User: The target is the DUF3168 domain-containing protein.

Target sequence: MEQIFISILELISREMPELSLVDEDYGQLETDEDTYPVTFPCVLVGNMEADWNDIGMGTQKGIVSLTARLAIDCYDDTHIGSSTTEKTAERLLMANRLYTVLQDSLHSQDMGPMCRTKSRCYSMPGMIKVYEYVFQFELHDASAAED

Starting minibinder: GEDELMARFVELNARLPERASFADRFRIQRRLHIYLTANVPRMTNEELVREGRAIVDEEAPDLSDEAREIAYQMVEVLVAQVRLRHNARERLRG

Modelled complex:
């Protein structure tokens, strides 16, 4: 799973060079202050979880989920003379780009294609807009069978 | 302005992967963002650039001269971006 996670980060970084940061999500947006240890726009990927089931002969099948958060500062949306409609459209296009980069992607011979299962949009202190996707994929693990 | 900084960042970010591994870039970027955002209220841009370059050297000591130069230029752009965000936030606070 570590190799899959790194492959996902690398894909996002490669396909979206406009992102200032692509990193593991370890709570950078959940600080008590709105001084976040990131620059914007950024994508943070985390909450990787799996439900495993035995399928025989030391092999397991997992349904893996992970969360990708695109965070964008909206400071320019509040300046006199800014086009808020155009800035909103730009954010939505970037959020859709993240979706299309990840949707159906493959990062291992042992996994099925990634599929978005949930989306949310919300704001954080300091005029930060967050576009959040949950992706799922199937994963087979036969590593214990080799013992 | 902000648009010029982003265009510069994108140009550099497109060139660096040809010269530096993802692992090196990942370690550098993580430390840079943590350091720069934490210290921008208390340090000048010149000081931040100096420390940011030291982070590049510590995390990826084996970069080619070309890759190191690109990474140093990215430090300068990141410092400017972090300063711009800090200044904008301070204006909103009053």
């Amino acid at each position: 799973m570590e190799q899959i996670f790194i492959s996902i980060l690398e894909l996002i970084s490669r396909e979206m060079p406009e992102l200032s940061l692509v990193d593991e999500d370890y709570g950078q947006l959940e600080t008590d202050e709105d001084t976040y240890p990131v620059t914007f726009p950024c994508v943070l990927v985390g909450n990787m979880e799996a439900d495993w089931n035995d399928i025989g002969m030391g092999t397991q099948k997992g349904i893996v989920s992970l969360t990708a958060r695109l965070a964008i500062d909206c400071y320019d949306d509040t300046h006199i003379g800014s086009s808020t409609t155009e800035k909103t459209a730009e954010r939505l296009l970037m959020a859709n780009r993240l979706y299309t980069v990840l949707q159906d992607s493959l990062h291992s011979q042992d996994m099925g294609p990634m599929c978005r299962t949930k989306s949310r949009c919300y704001s954080m202190p300091g005029m930060i807009k967050v576009y959040e996707y949950v992706f799922q994929f199937e994963l087979h693990d036969a590593s214990a069978a080799e013992d | 302005g902000e648009d010029e900084l982003m265009a510069r960042f994108v140009e550099l970010n497109a060139r660096l992967p040809e010269r530096a591994s993802f692992a090196d870039r990942f370690r550098i970027q993580r430390r840079l963002h943590i350091y720069l955002t934490a210290n921008v209220p208390r340090m000048t841009n010149e000081e931040l650039v100096r420390e940011g370059r030291a982070i590049v050297d510590e995390e990826a000591p084996d970069l080619s001269d070309e890759a190191r130069e690109i990474a140093y230029q990215m430090v300068e752009v990141l410092v400017a971006q972090v300063r711009l965000r800090h200044n904008a936030r301070e204006r909103l606070r009053g």

Outcomes come from scoring predicted interfaces, so structures and rankings alike are computed, not measured.

What does Thr37→Tyr do in the binder?

Advisor: Thr37, in helix 2, rests against target Pro37. The variant ranks far lower than the start, which remains the running best. The prediction cannot place it reliably on the target, so its contacts are unknown; the tyrosine ring may be too large for this spot.

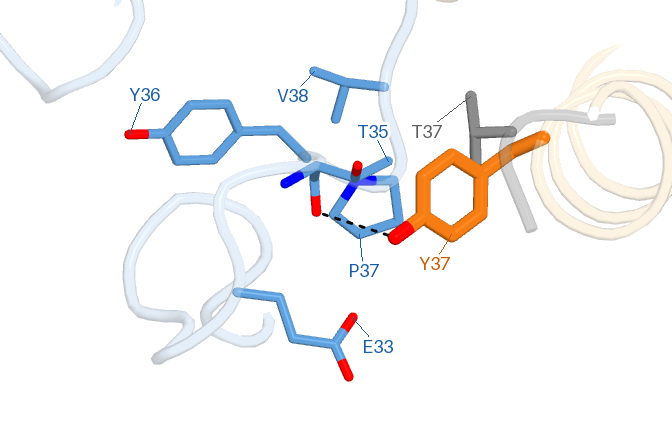
Thr37→Tyr, with the old side chain in gray, the new one in orange and target residues including Tyr36, Pro37 and Val38 in blue. Each close-up shows one of several predicted models, with close polar atoms joined by dashes; the description keeps to bonds found in a majority of the models.

User: What about Phe26→Asn?

Advisor: Phe26, also in helix 2, lies against target Leu9 and Asp23. The calculation strongly disfavors this mutation, so phenylalanine stays. No dependable binding arrangement emerges. A small polar amide probably cannot replace the broad nonpolar face of the ring.

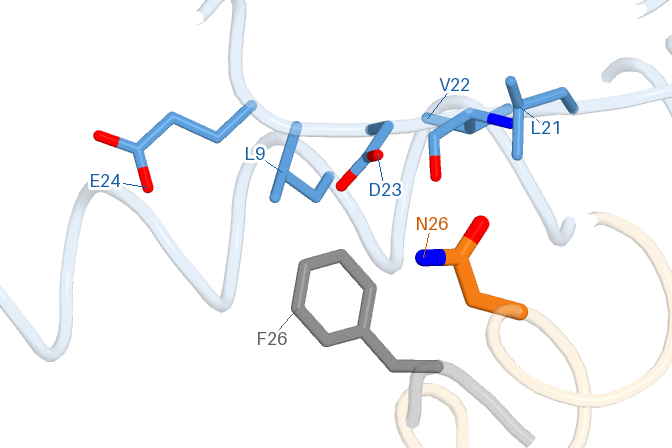
Phe26→Asn with target Leu9, Leu21 and Asp23.

User: And Arg30→Tyr?

Advisor: Arg30, one turn along, forms salt bridges with target Asp23 and Glu24. Tyrosine is far inferior by the score and is dropped. It meets target Tyr26, while binder Gln29 gains contact with target Leu21 and a hydrogen bond to the Val22 backbone. These apparently cannot make up for removing a positive charge beside an acidic patch.

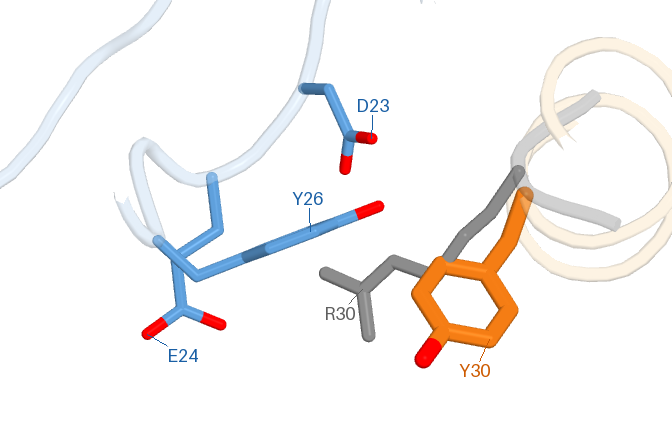
Arg30→Tyr with target Asp23, Glu24 and Tyr26.

User: How does Asn13→Trp fare?

Advisor: Asn13, in helix 1, hydrogen-bonds to the backbone of target Pro17. Tryptophan is predicted to diminish binding sharply, so the start still leads. The modelled complex is too uncertain to interpret, but a bulky indole seems a poor substitute for a compact amide so near the target's backbone.

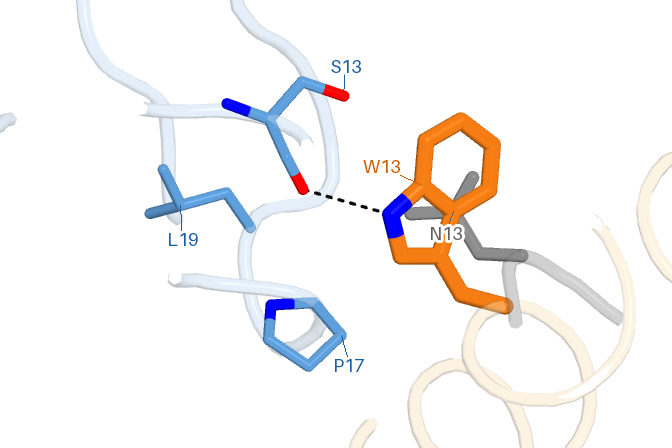
Asn13→Trp with target Ser13, Pro17 and Leu19.

User: What happens with Val10→Thr?

Advisor: Val10, in helix 1, touches target Pro17 and Glu18. This variant ranks far higher and becomes the running best. Threonine keeps both neighbors. Elsewhere, binder Asn13 adds a hydrogen bond to the backbone of target Leu19, binder Ala14 meets target Pro17, and binder Arg25 hydrogen-bonds to target Ser13. A side chain shaped like valine but more polar may let the helices settle more closely.

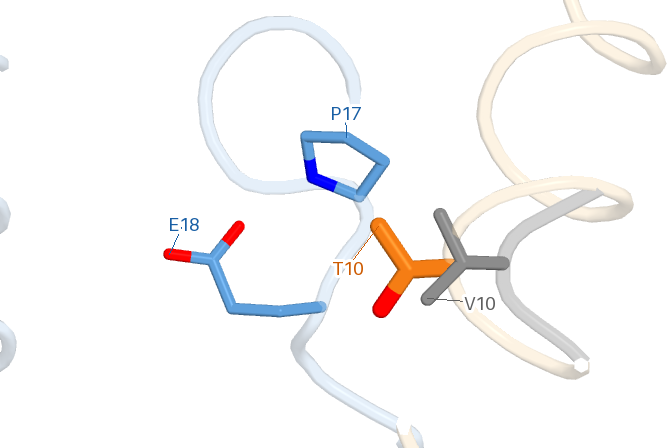
Val10→Thr with target Pro17 and Glu18.

User: With Thr10 in place, what does Arg89→Leu do?

Advisor: Arg89, in helix 4, makes a salt bridge with target Asp34 and a hydrogen bond with Thr35. The ranking hardly moves, and arginine is retained. Leucine contacts target Gly126 instead, and binder Arg85 reaches target Ile128. The new packing may offset the lost polar interactions.

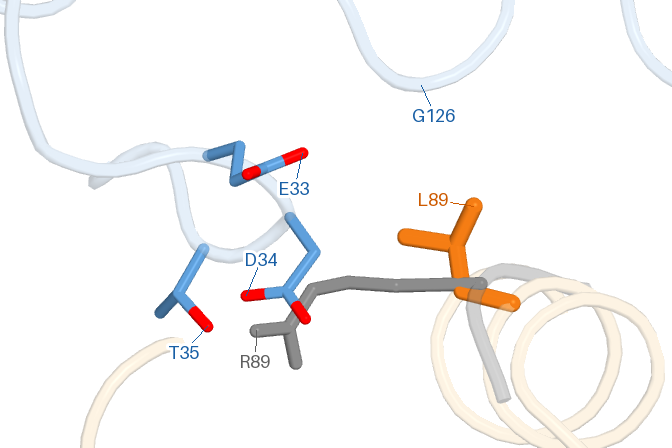
Arg89→Leu with target Asp34, Thr35 and Gly126.

User: What about Pro17→Ile in the binder?

Advisor: The binder's Pro17, in helix 1, has no consistent partner on the target. Isoleucine is superior by the score and joins Thr10 in the running best. It lies against target Arg14 and Pro17. Binder Glu2 and Phe22 also gain contact with target Tyr75 and Ser13, respectively, although binder Asn13 loses its bond to target Leu19. The larger hydrophobic side chain likely extends the interface.

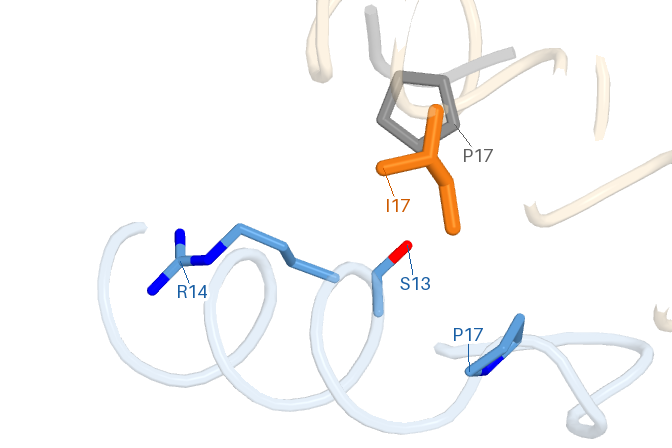
Binder Pro17→Ile with target Ser13, Arg14 and Pro17.

User: How does Arg89→Tyr compare?

Advisor: In the new running best, Arg89 only grazes target Asp34. The calculation has no real preference, so the mutation is not kept. Tyrosine contacts target Gly126, as leucine does, suggesting that this position accepts quite different side chains.

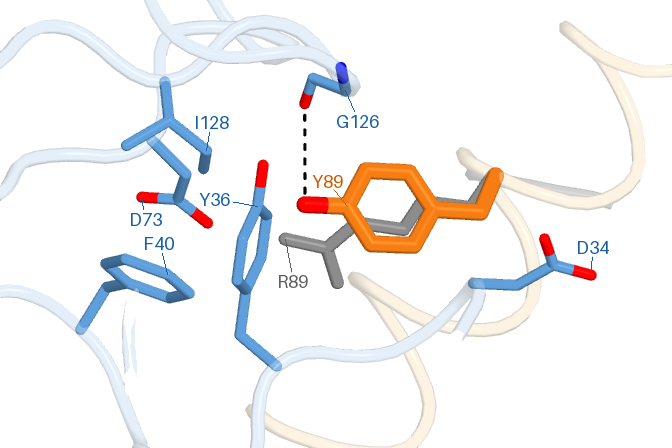
Arg89→Tyr with target Asp34, Phe40, Gly126 and Ile128.

User: And Gln29→Met?

Advisor: Gln29, in helix 2, brushes target Ser20, Leu21 and Val22. Predicted binding is essentially unchanged, and glutamine stays. Methionine remains loosely near Ser20 and Leu21, while binder Glu2 parts from target Tyr75 and binder Leu78 from target Thr39. The extra hydrophobicity seems to find no snug place to be buried.

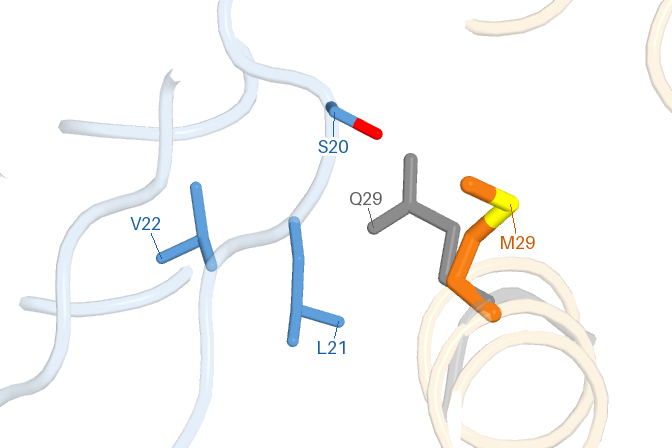
Gln29→Met with target Ser20, Leu21 and Val22.

User: What follows from Arg25→Tyr?

Advisor: Arg25, in helix 2, hydrogen-bonds to target Ser13. The variant ranks lower and is set aside. Tyrosine scarcely reaches that serine. Binder Asn13 and Ile17 lose their packing against target Pro17, and binder Phe22 leaves target Ser13, although Ile17 now meets the serine and Asn13 regains its bond to target Leu19. Arginine's long polar reach may help hold this region in register.

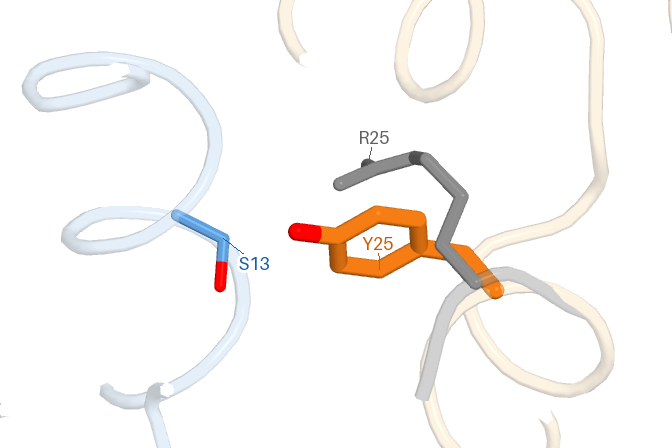
Arg25→Tyr with target Ser13.

User: What does His33→Arg do?

Advisor: His33, in helix 2, sits against target Leu21 and Thr39, hydrogen-bonding to Thr39 and the Ser20 backbone. The two designs are about level by the score, so the running best stands. On the target, arginine touches Leu21 and Val38, forms a salt bridge with Asp23, and hydrogen-bonds to Tyr26 and the Pro37 backbone. However, histidine's bonds are gone, binder Arg85 loses a salt bridge to target Asp73, and binder Glu2 leaves target Tyr75. Gains and losses plausibly cancel.

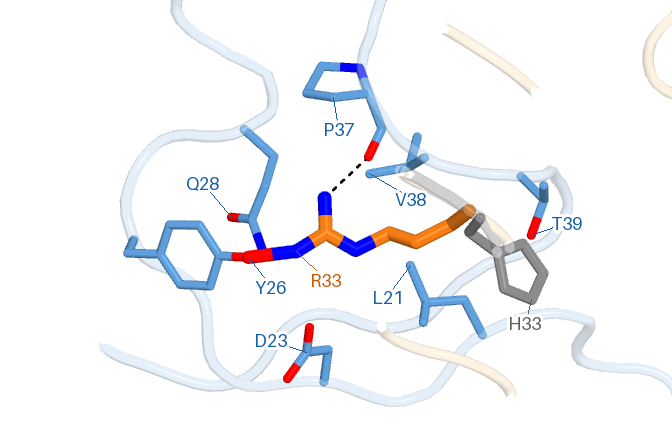
His33→Arg with target Leu21, Asp23, Tyr26, Pro37, Val38 and Thr39.

User: How about Ile34→Trp?

Advisor: Ile34, next along helix 2, makes only glancing contact with target Tyr26 and Pro37. Tryptophan ranks about the same and is not carried forward. It settles against Pro37; binder Arg89 bonds to the backbone of target Asp34, and binder Leu92 gains contact with target Tyr75 as binder Glu2 loses it. There appears to be room for bulk here, but little reward.

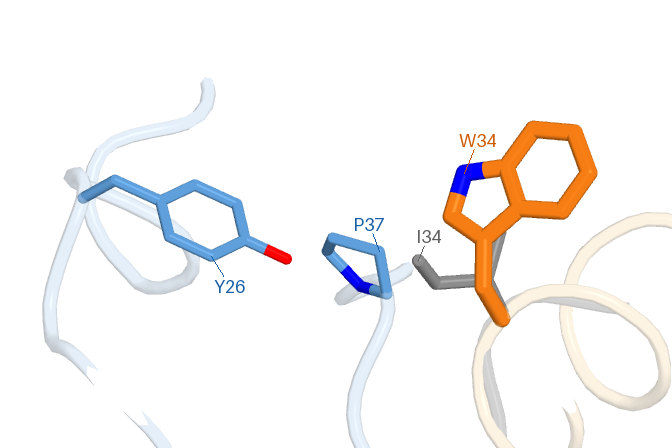
Ile34→Trp with target Tyr26 and Pro37.

User: And Ile34→Met?

Advisor: Again the starting point is isoleucine's light touch on target Tyr26 and Pro37. Methionine is neither favored nor disfavored, so isoleucine remains. The new side chain skims the same residues, consistent with a position at the rim of the interface.

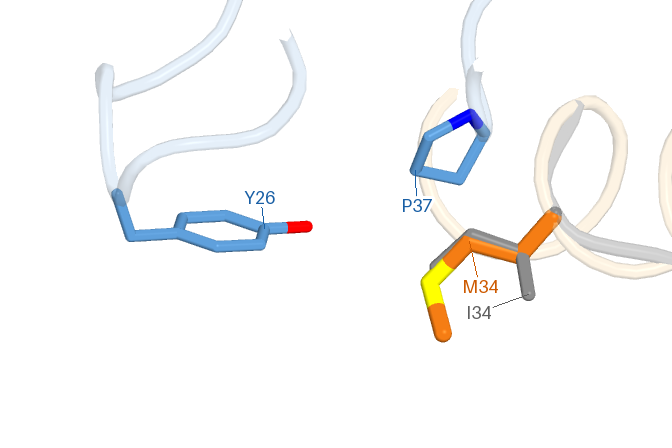
Ile34→Met with target Tyr26 and Pro37.

User: What happens with Ala88→Val?

Advisor: Ala88, in helix 4, leans on target Tyr75. The mutation leaves predicted binding much as it is and is not adopted. Valine keeps that contact, and binder Arg93 gains a salt bridge to target Glu33. Alanine's methyl group may already supply the useful packing.

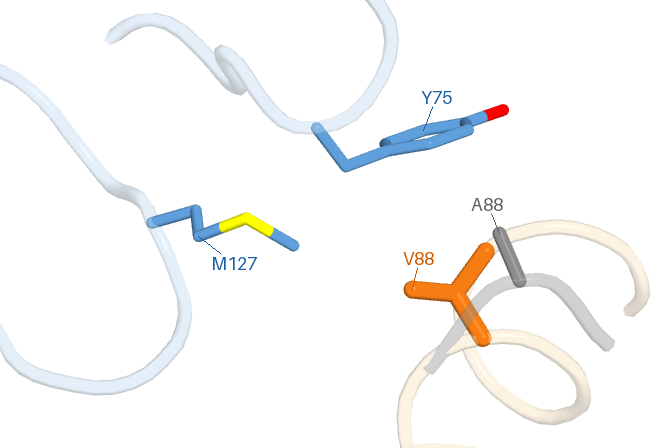
Ala88→Val with target Tyr75 and Met127.

User: What about Gln81→Thr?

Advisor: Gln81, also in helix 4, makes no lasting contact with the target. The variant roughly ties with the running best, which is retained. Threonine finds no partner either, which probably explains the indifference, though binder Leu78 loses touch with target Thr39.

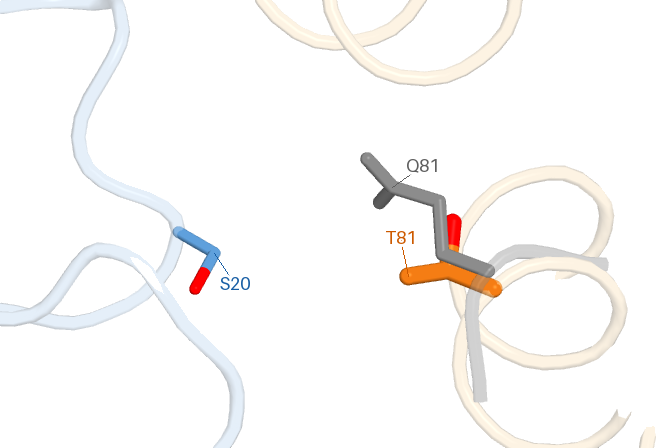
Gln81→Thr with target Ser20.

User: How does Glu2→Asp fare?

Advisor: Glu2, early in helix 1, touches target Tyr75 and Asp76, placing its negative charge near another. The ranking is similar, and glutamate stays. The shorter aspartate gives up that packing but remains near Asp76, while binder Leu92 picks up target Tyr75. Any charge repulsion presumably persists.

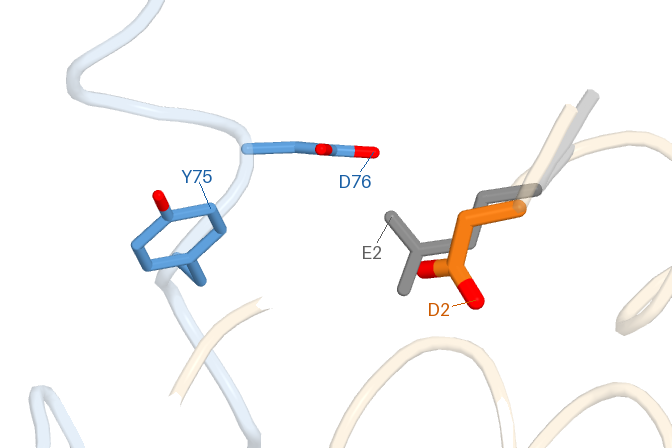
Glu2→Asp with target Tyr75 and Asp76.

User: And His33→Ser?

Advisor: His33 contacts target Leu21 and hydrogen-bonds to target Thr39 and the Ser20 backbone. Serine is predicted to boost binding and enters the running best. It nestles against target Leu21 and Val38 without those hydrogen bonds, and binder Phe26 loses contact with target Leu9. The contacts alone do not explain the gain; a smaller residue may relieve crowding.

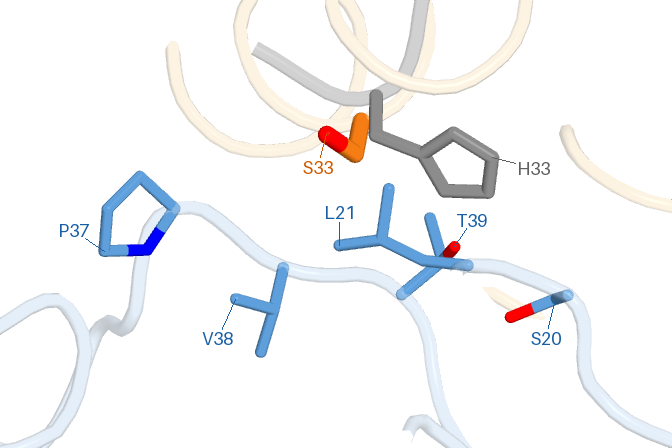
His33→Ser with target Ser20, Leu21, Val38 and Thr39.

User: What does Ser33→Phe do?

Advisor: Ser33 lies against target Leu21 and Val38. Phenylalanine is heavily disfavored by the calculation, so serine is kept. The ring touches target Ser20, Leu21 and Thr39, binder Glu2 hydrogen-bonds to target Tyr75, and binder Phe26 recovers target Leu9. Despite these additions, a rigid nonpolar ring may crowd the site without the polar bonds that histidine and arginine offer in compensation.

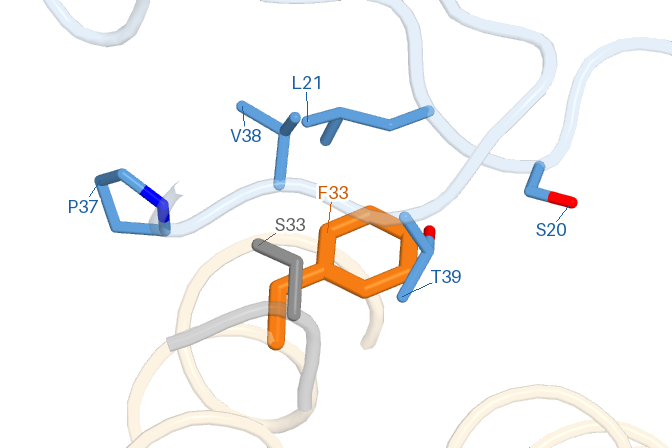
Ser33→Phe with target Ser20, Leu21, Val38 and Thr39.

User: Which design is best overall?

Advisor: The variant carrying Val10→Thr + Pro17→Ile + His33→Ser leads the series. It ranks far higher than the start, and its interface is predicted with confidence.

Final sequence: GEDELMARFTELNARLIERASFADRFRIQRRLSIYLTANVPRMTNEELVREGRAIVDEEAPDLSDEAREIAYQMVEVLVAQVRLRHNARERLRG

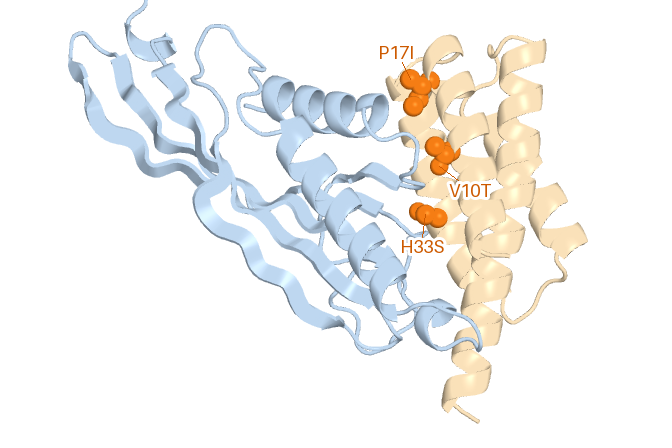
The whole final complex, with the target in pale blue, the binder in pale orange and the side chains that differ from the start as orange spheres.

User: What does this target want from a binder?

Advisor: The predictions favor a close fit between helix 1 and the region around target Pro17: small, polar threonine at binder position 10, asparagine at 13 to bond with the backbone, and hydrophobic isoleucine at 17.

In helix 2, they favor arginine at 25 for target Ser13, aromatic phenylalanine at 26, positively charged arginine at 30 for target Asp23, and small serine at 33 against target Leu21 and Val38. Binder Phe22 and Arg85 also sit in the modelled interface, but no variant tests them. The substitutions tried at binder positions 2, 29, 34, 81, 88 and 89 make little difference.

The predictions argue against large aromatic replacements at binder positions 13, 25, 30, 33 and 37, and against trading the ring at 26 for a small amide. They appear to reward suitable size and polarity at each site more than added contacts alone.